The target is a GGDEF domain-containing protein from Sulfolobaceae.

Target sequence: MDGIKAGLLKLKEITQDVKVFRFEDQYTLVGIAKVGCRDKSKIVDAVLDEVYKHGDEFNLTILLLTRDSFEKIKDSLGEDITERVLAGSEEVL

Starting antibody Fv, numbered sequentially along each chain: VH: QVQLKQSGPGLVQPGGSLSITCTVSGFSLTSRNVHWVRQSPGKGLEWLGVIYHGGGTYYNTPFTSRLSINKDNSKSQVFFKMNSLQSNDTAIYYCARTFNIFSFIFDYWGQGTLVTVSA VL: DIQMTQSPVILSVSPGERVSFSCRASQSVDYQLHWYQQRTNGSPRLLIKYIKYLQSGIPSRFSGSGSGTDFTLSINSVESEDIADYYCQQDDLFSATFGAGTKLELK

In silico complex, binder last:
Amino acid sequence: MDGIKAGLLKLKEITQDVKVFRFEDQYTLVGIAKVGCRDKSKIVDAVLDEVYKHGDEFNLTILLLTRDSFEKIKDSLGEDITERVLAGSEEVL
Amino acid sequence: QVQLKQSGPGLVQPGGSLSITCTVSGFSLTSRNVHWVRQSPGKGLEWLGVIYHGGGTYYNTPFTSRLSINKDNSKSQVFFKMNSLQSNDTAIYYCARTFNIFSFIFDYWGQGTLVTVSA
Amino acid sequence: DIQMTQSPVILSVSPGERVSFSCRASQSVDYQLHWYQQRTNGSPRLLIKYIKYLQSGIPSRFSGSGSGTDFTLSINSVESEDIADYYCQQDDLFSATFGAGTKLELK
């Protein structure tokens, strides 16, 4: 299943740094950049459009954070699976 | 399959306390957060607070002094307690879960518990 | 605190008509805007998340749109089972605020 990977790649086109975290069957897609409210809505819309091309049943949350905010919460997001998703080795996707 | 089932209706005198048990099935309380929302004619749907999958809690500011949420993961039960009820606390109280630990999107709700505070 | 205003209070329609529900925020809302349906004697039911993305199992006649402070839920051809109250809800990942709702009823 390429839905989470498609979202991650789309977000990577738009933000400077991206991560995806997994907690059980739940995924959190993180974009790290400075964004305004209007830019946040546009970015999330572009990402979700890509994800939903691959199905409609995703336990996915999208976070758009500054570097400082990300560093404060990253240990609570679950397992960083970014490299496994990019490589295509994440078995639940 | 996912279900949240609440204890039955209550009648509370002014100044009294409210306790509601929300029993969940189809998911683990260590995997999802459970929130409490009430619905009243005066204020509509009003978010009250959350107990996180890890056991921490966070309460909406007006309720911090009188609201307590606890859980027993092994029994799949969440316990809602509110003190010092007044007539404007008459409402239907819901437990609800979110579909992700970092979302406030309530994908499953309990059936609601009608609580009446006698005027 | 953010306030969510829904209008109108009541929509009266015939089956097959297109309807739209308005939700306005007192300040700009990002992508964290969601819609719920509540039938008489029922609990709220999630319809739409993130402004426009349907929850699994929700009929495609429902759609959502909007940005900034103005958001819309639409039903392109109302069915009798759609008679309910409809609520918008925003969140900031730490708290949630609901609108007062719009009642959909039959003429």
């Amino acid at each position: 299943m390429d839905g989470i990977k498609a979202g991650l790649l789309k977000l990577k086109e738009i933000t400077q740094d991206v991560k995806v975290f997994r907690f059980e069957d739940q995924y959190t897609l993180v974009g790290i950049a400075k964004v305004g409210c209007r830019d946040k809505s546009k970015i999330v819309d572009a990402v979700l459009d890509e994800v939903y091309k691959h199905g409609d049943e995703f336990n996915l949350t999208i976070l758009l954070l500054t570097r400082d905010s990300f560093e404060k919460i990253k240990d609570s997001l679950g397992e960083d699976i970014t490299e496994r998703v990019l490589a295509g080795s994440e078995e639940v996707l | 399959q996912v279900q949240l089932k609440q204890s039955g209706p209550g009648l509370v005198q002014p100044g009294g306390s409210l306790s509601i048990t929300c029993t969940v099935s189809g998911f683990s309380l260590t995997s999802r957060n459970v929130h409490w929302v009430r619905q009243s004619p005066g204020k509509g749907l009003e978010w009250l607070g959350v107990i996180y999958h890890g056991g921490g809690t966070y309460y909406n500011t007006p309720f911090t002094s009188r609201l307590s949420i606890n859980k027993d993961n092994s029994k799949s039960q969440v316990f809602f307690k509110m003190n010092s009820l007044q007539s404007n606390d008459t409402a239907i109280y819901y437990c609800a879960r979110t579909f992700n630990i970092f979302s406030f999107i309530f994908d499953y709700w309990g059936q609601g518990t009608l609580v009446t505070v006698s005027a | 605190d953010i306030q969510m205003t829904q209008s109108p209070v009541i929509l009266s329609v015939s089956p097959g008509e297109r309807v739209s529900f308005s939700c306005r925020a007192s300040q700009s809302v990002d992508y964290q805007l969601h819609w719920y349906q509540q039938r008489t004697n029922g609990s709220p039911r999630l319809l739409i998340k993130y402004i426009k993305y349907l929850q699994s199992g929700i009929p495609s006649r429902f759609s959502g749109s909007g940005s900034g402070t103005d958001f819309t839920l639409s039903i392109n051809s109302v069915e009798s089972e759609d008679i309910a109250d409809y609520y918008c809800q925003q969140d900031d990942l730490f708290s949630a605020t609901f609108g007062a709702g719009t009642k959909l009823e039959l003429k």

All structures and binding effects described here come from computational prediction, and none has been measured.

## Heavy S31R

The modeled complex suggests that heavy S31R greatly loosens binding relative to the starting design, which serves as the first baseline. Heavy Ser31, in CDR-H1, hydrogen-bonds to Glu24 in a target loop and uses its backbone to bond to target Gln26. Arginine might seem a natural partner for an acidic loop, yet the variant cannot be placed on the target with confidence. A plausible reading is that the site suits a short polar group held close to the target, and that arginine's long side chain disturbs this arrangement.

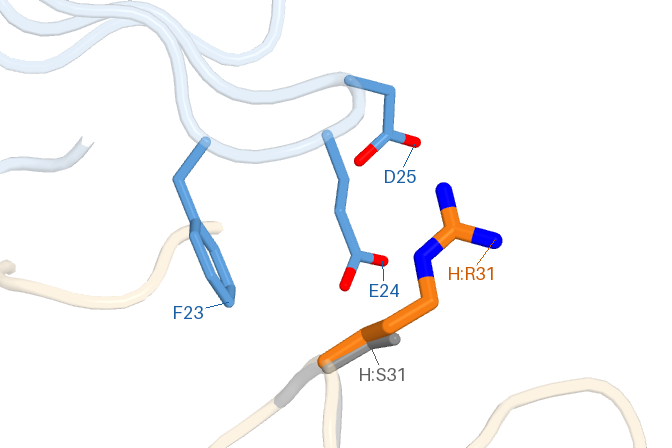
Heavy S31R beside target Phe23, Glu24 and Asp25, with the old side chain in gray, the new one in orange and target residues in blue. The close-ups each come from a single predicted structure, whose polar contacts are dashed; the text follows the consensus of the predictions, so the two can differ.

## Heavy R32Y

In prediction, variant heavy R32Y behaves as a weaker binder than the baseline. Heavy Arg32, also in CDR-H1, forms a salt bridge with target Asp25 and lies against target Gln26. Tyrosine can donate a hydrogen bond but has no positive charge to pair with the aspartate. The variant yields no reliable binding pose, and loss of the salt bridge is the likely reason.

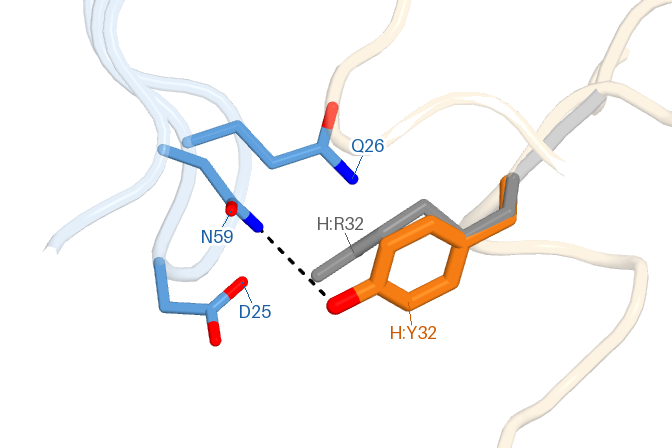
Heavy R32Y with target Asp25, Gln26 and Asn59.

## Heavy F102L

If heavy F102L is made, binding is expected to be poorer than the baseline's. Heavy Phe102, in CDR-H3, rests against Leu77 in a target helix. Leucine keeps the hydrophobic character but replaces a flat ring with a shorter, branched group, and the modeled placement becomes uncertain. Hydrophobicity alone appears insufficient to preserve this contact.

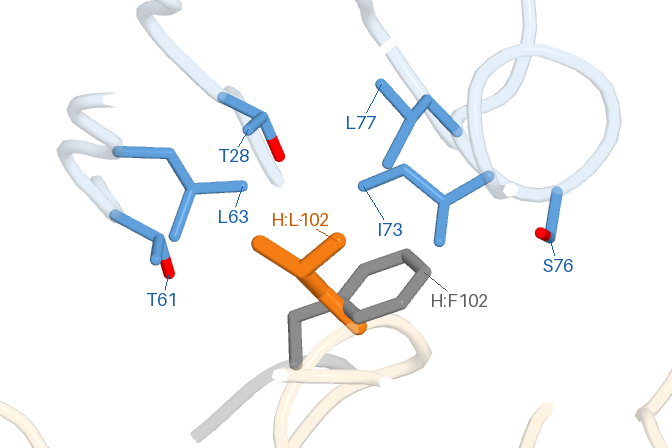
Heavy F102L among target Thr28, Thr61, Leu63, Ile73, Ser76 and Leu77.

## Heavy R32F

Heavy R32F is a probable impairment to binding in the model. Phenylalanine could in principle cover target Gln26, as arginine does, but offers target Asp25 neither a charge nor a hydrogen bond. No dependable pose emerges. Since tyrosine also fares worse than the baseline here, the simplest inference is that an aromatic ring cannot compensate for the lost charge pair.

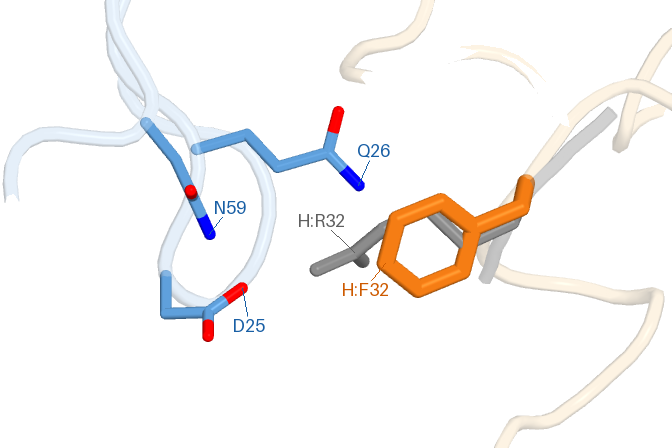
Heavy R32F with target Asp25, Gln26 and Asn59.

## Light Y31F

The predicted grip of the light Y31F variant on the target loosens relative to the baseline. Light Tyr31, in CDR-L1, packs against Val44 in a target helix and hydrogen-bonds to the backbone of Ile62 in a target strand. Phenylalanine retains the ring and removes only the hydroxyl, yet the complex is no longer modeled with confidence. This points to the hydroxyl as an anchor on the target's main chain.

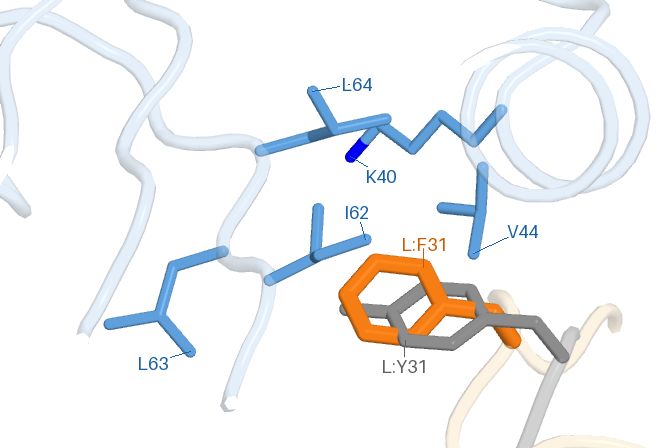
Light Y31F with target Lys40, Val44, Ile62, Leu63 and Leu64.

## Light Y31Q

If light Y31Q were made, the model indicates that binding would probably be compromised. Glutamine can form hydrogen bonds, but it is more flexible than tyrosine and has no ring to lay against target Val44. The variant finds no convincing position on the target, which suggests that a polar tip needs the support of the ring to be useful here.

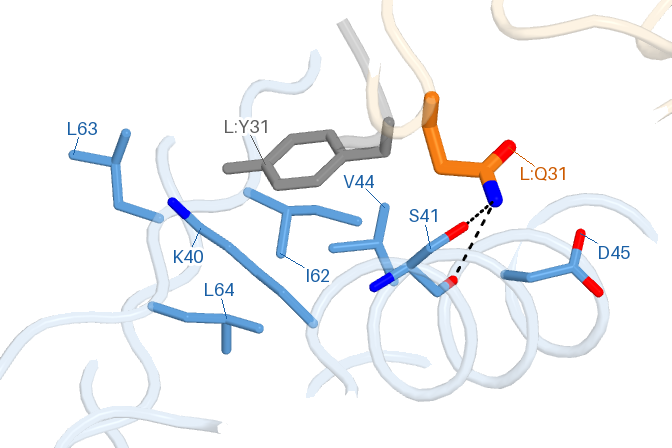
Light Y31Q near target Lys40, Ser41, Val44, Asp45 and Ile62.

## Light Y31S

Modeling suggests that light Y31S loosens binding compared with the baseline, and its pose is again unresolved. Serine keeps a hydroxyl, though probably too close to the binder's own backbone to reach target Ile62, and it offers little surface to target Val44. Taken together, the substitutions at light position 31 imply that tyrosine contributes both packing and a precisely placed hydrogen bond.

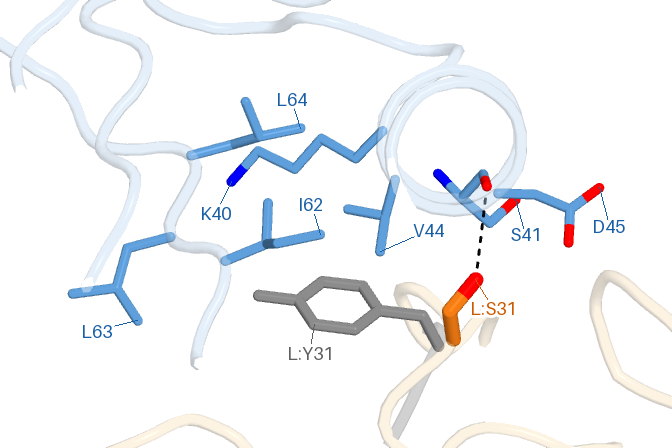
Light Y31S near target Lys40, Ser41, Val44, Asp45 and Ile62.

## Heavy F99L

Variant heavy F99L behaves computationally as an improved binder. Heavy Phe99, in CDR-H3, packs against target Asn59 and Leu60, where a loop enters a strand. The smaller leucine only grazes these residues and target Gln26, so added contact does not account for the gain. The ring may have crowded the CDR-H3 loop, although the contacts do not establish this. Heavy F99L is carried forward in the new baseline.

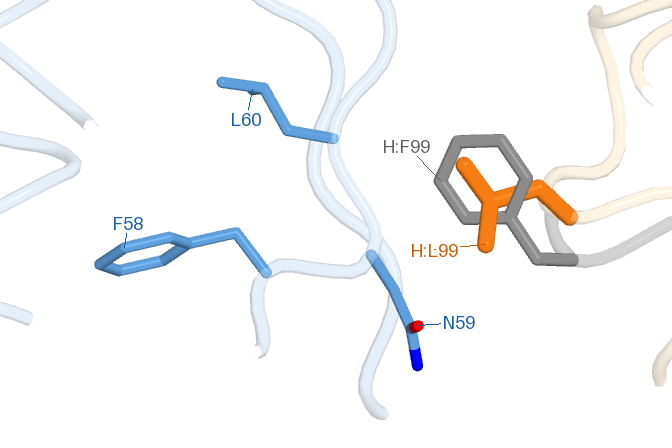
Heavy F99L beside target Phe58, Asn59 and Leu60.

## Light L93V

If light L93V is added to this baseline, predicted binding is much poorer. Light Leu93, in CDR-L3, makes a hydrophobic contact with Leu63 on a target strand. Valine is also nonpolar, but it is a carbon shorter and branches next to the backbone, so it may fall short of its partner or alter the loop's shape. No trustworthy pose is obtained, despite the conservative chemistry.

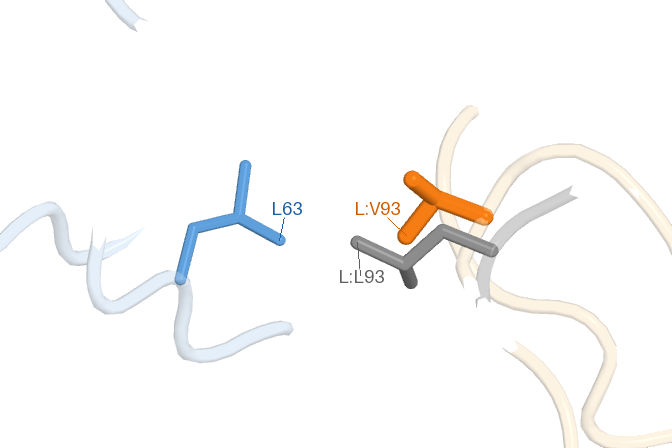
Light L93V opposite target Leu63.

## Heavy F102L with Leu99 present

Heavy F102L, now made on the baseline carrying heavy Leu99, is predicted to impair binding severely. In this background heavy Phe102 lies against target Ser76 as well as Leu77. With leucine, the model again fails to settle on a binding mode. The branched side chain seems a poor match for this patch whichever of the tested residues occupies heavy position 99.

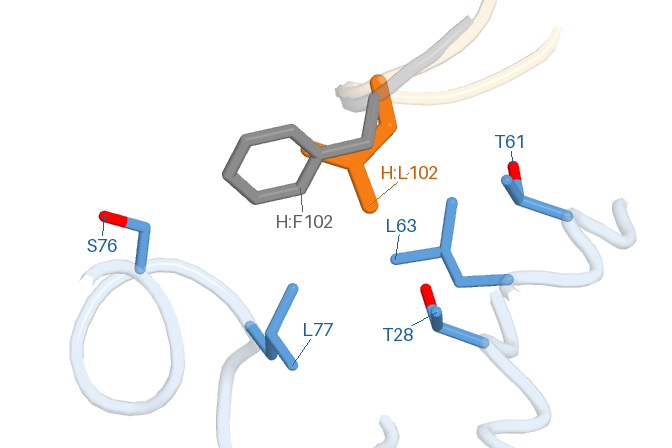
Heavy F102L with target Thr28, Thr61, Leu63, Ser76 and Leu77.

## Heavy F102N

The computed grip of the heavy F102N variant tightens greatly relative to the baseline. Where phenylalanine only packed against target Ser76 and Leu77, asparagine hydrogen-bonds to target Thr28 and to the backbone of Leu77, while still packing against that leucine. Its amide can both donate and accept hydrogen bonds, and it thereby links a target strand to a target helix. The site evidently holds polar partners that neither phenylalanine nor leucine can satisfy.

The light chain's contacts change too. Light Tyr31 gains a hydrogen bond to the backbone of target Leu64, and light Tyr50 gains one to the backbone of target Ile62, while light Tyr53 loses its bond to the backbone of target Asp49. A small reseating of the whole Fv may therefore contribute. Heavy F102N joins F99L in the baseline.

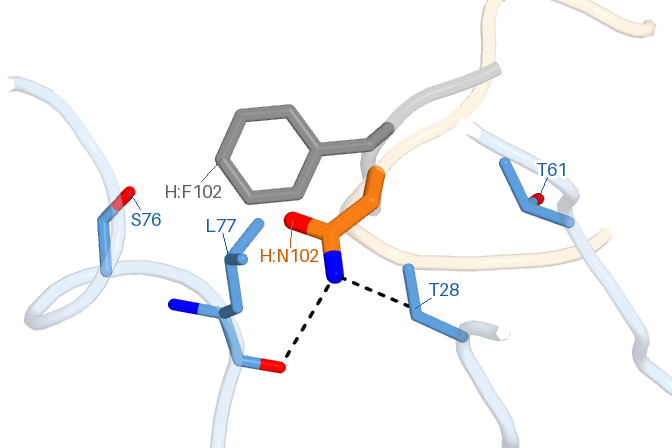
Heavy F102N with target Thr28, Thr61, Ser76 and Leu77.

## Heavy H53Y

If heavy H53Y were made, predicted binding would be essentially unchanged from the baseline. Heavy His53, in CDR-H2, packs against Phe23 on a target strand, and tyrosine does the same. Either flat ring appears adequate, and the added hydroxyl finds no steady partner on the target. The baseline keeps histidine.

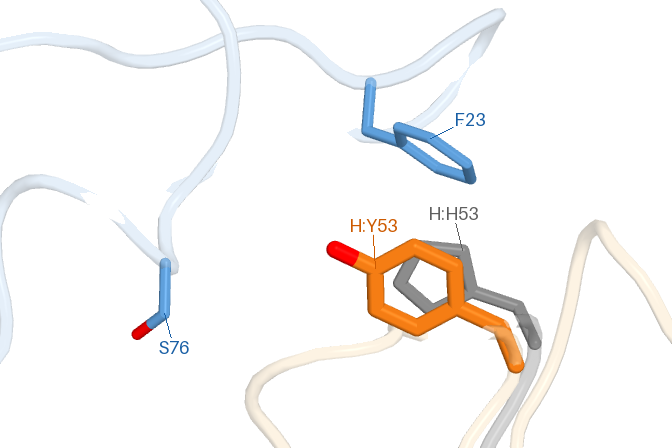
Heavy H53Y near target Phe23 and Ser76.

## Light F94Y

The modeled complex suggests that light F94Y tightens binding relative to the baseline. This CDR-L3 position neighbors light Leu93, but neither phenylalanine nor tyrosine makes persistent contact with the target, so the interface offers no direct explanation. An effect of the hydroxyl on loop conformation or on pairing with the heavy chain is possible, but remains conjecture. Light F94Y is retained alongside heavy F99L/F102N.

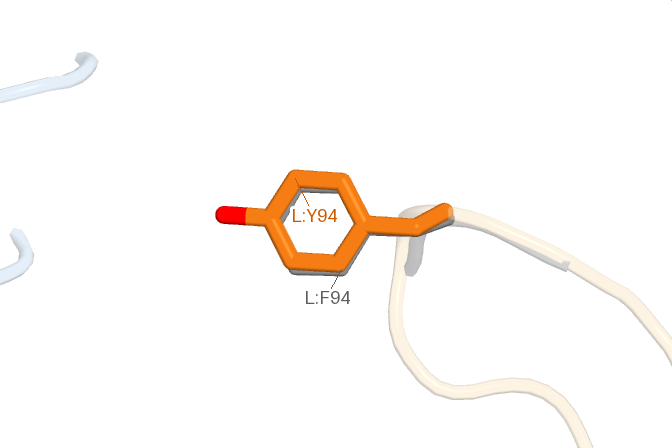
Light F94Y, with no target residue close enough to be drawn.

## Heavy N102L

Variant heavy N102L behaves in the model as a far weaker binder than the baseline. Leucine is close to asparagine in size and branching, but cannot form the side-chain hydrogen bonds to target Thr28 and the backbone of target Leu77. The pose becomes unreliable. This near match in shape supports the inference that asparagine's advantage comes from its polar amide more than from its small size.

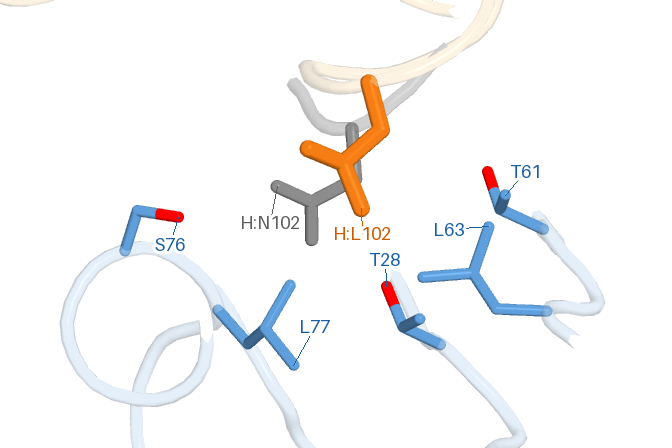
Heavy N102L among target Thr28, Thr61, Leu63, Ser76 and Leu77.

## Light Y50R

If light Y50R is made, binding is expected to be much poorer than the baseline's. Light Tyr50, in CDR-L2, packs against Leu48 in a target helix and hydrogen-bonds to the backbone of target Ile62. Arginine can donate hydrogen bonds, but it would bring a flexible, charged group into a largely nonpolar setting. The variant cannot be positioned confidently, plausibly because the ring's packing is lost and the charge is costly to bury.

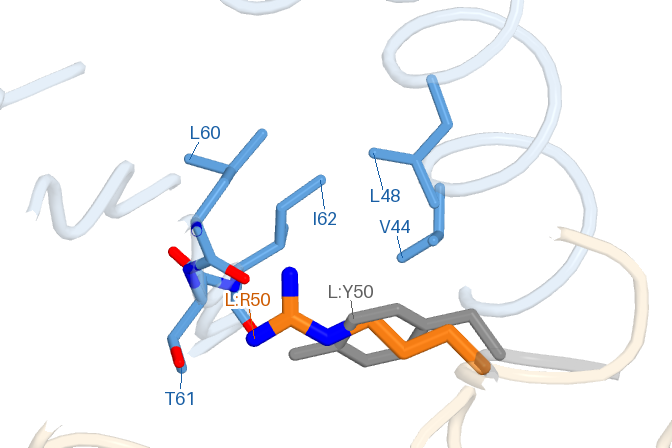
Light Y50R laid onto the earlier design's pose, with target Val44, Leu48, Leu60, Thr61 and Ile62.

## Light Y31F with Leu99, Asn102 and Tyr94 present

Light Y31F on the current baseline is a probable impairment to modeled binding. Here light Tyr31 packs against target Lys40, Ser41, Val44 and Leu64, and hydrogen-bonds to the backbones of target Ile62 and Leu64. This time the variant keeps a defined pose, so the difference can be read directly. Phenylalanine still packs against target Lys40, Val44 and Leu64, but the hydrogen bonds and the Ser41 contact disappear. With most of the packing preserved, the missing hydroxyl is the likely cause, and tyrosine stays.

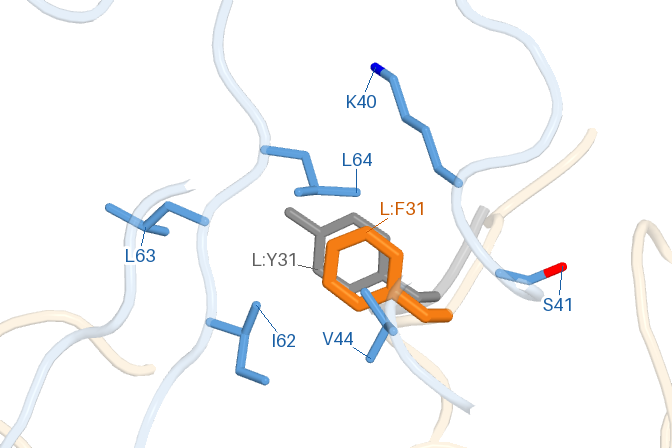
Light Y31F with target Lys40, Ser41, Val44, Ile62, Leu63 and Leu64.

## The resulting design and the target's preferences

The best design combines heavy F99L/F102N with light F94Y. It is predicted to bind far better than the starting design, and its interface is modeled with confidence.

Final sequence: VH: QVQLKQSGPGLVQPGGSLSITCTVSGFSLTSRNVHWVRQSPGKGLEWLGVIYHGGGTYYNTPFTSRLSINKDNSKSQVFFKMNSLQSNDTAIYYCARTLNINSFIFDYWGQGTLVTVSA VL: DIQMTQSPVILSVSPGERVSFSCRASQSVDYQLHWYQQRTNGSPRLLIKYIKYLQSGIPSRFSGSGSGTDFTLSINSVESEDIADYYCQQDDLYSATFGAGTKLELK

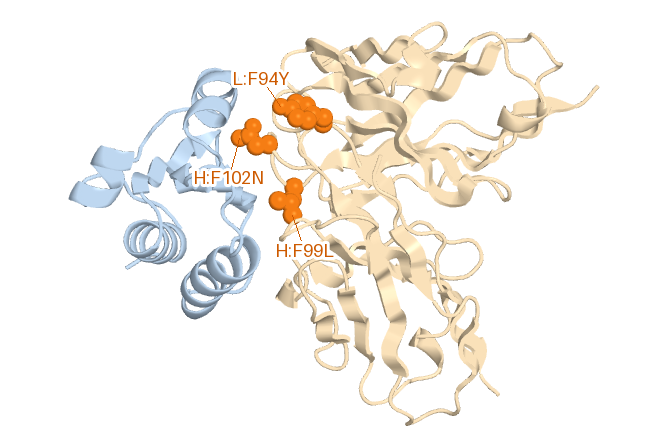
The whole final complex, with the target in pale blue, the binder in pale orange and the side chains that differ from the start as orange spheres.

On the heavy chain, the predictions favor short polar side chains that meet specific partners: Ser31 at target Glu24 and, most clearly, Asn102 between target Thr28 and Leu77. They also favor the positive charge of Arg32 opposite target Asp25. Leucine is preferred to phenylalanine at heavy position 99, while histidine and tyrosine serve about equally at heavy position 53 against target Phe23.

On the light chain, they favor tyrosines at positions 31 and 50, whose rings cover target Val44 and Leu48 while their hydroxyls reach the backbone of the strand containing target Ile62. Light Leu93 is favored against target Leu63, and light Tyr94 for reasons the contacts leave open. Other modeled contacts were never varied, so their importance is untested. These include the hydrogen bonds from heavy Asn100 to the target backbone and the pairing of light Lys52 and Tyr53 with target Asp45 and Asp49.

The predictions disfavor arginine at heavy position 31 or light position 50, aromatic rings at heavy position 32, leucine at heavy position 102, shortening light Leu93 to valine, and removing either the ring or the hydroxyl of light Tyr31. Overall, they favor side chains that pack against the target while also satisfying its nearby polar groups, particularly those of its backbone.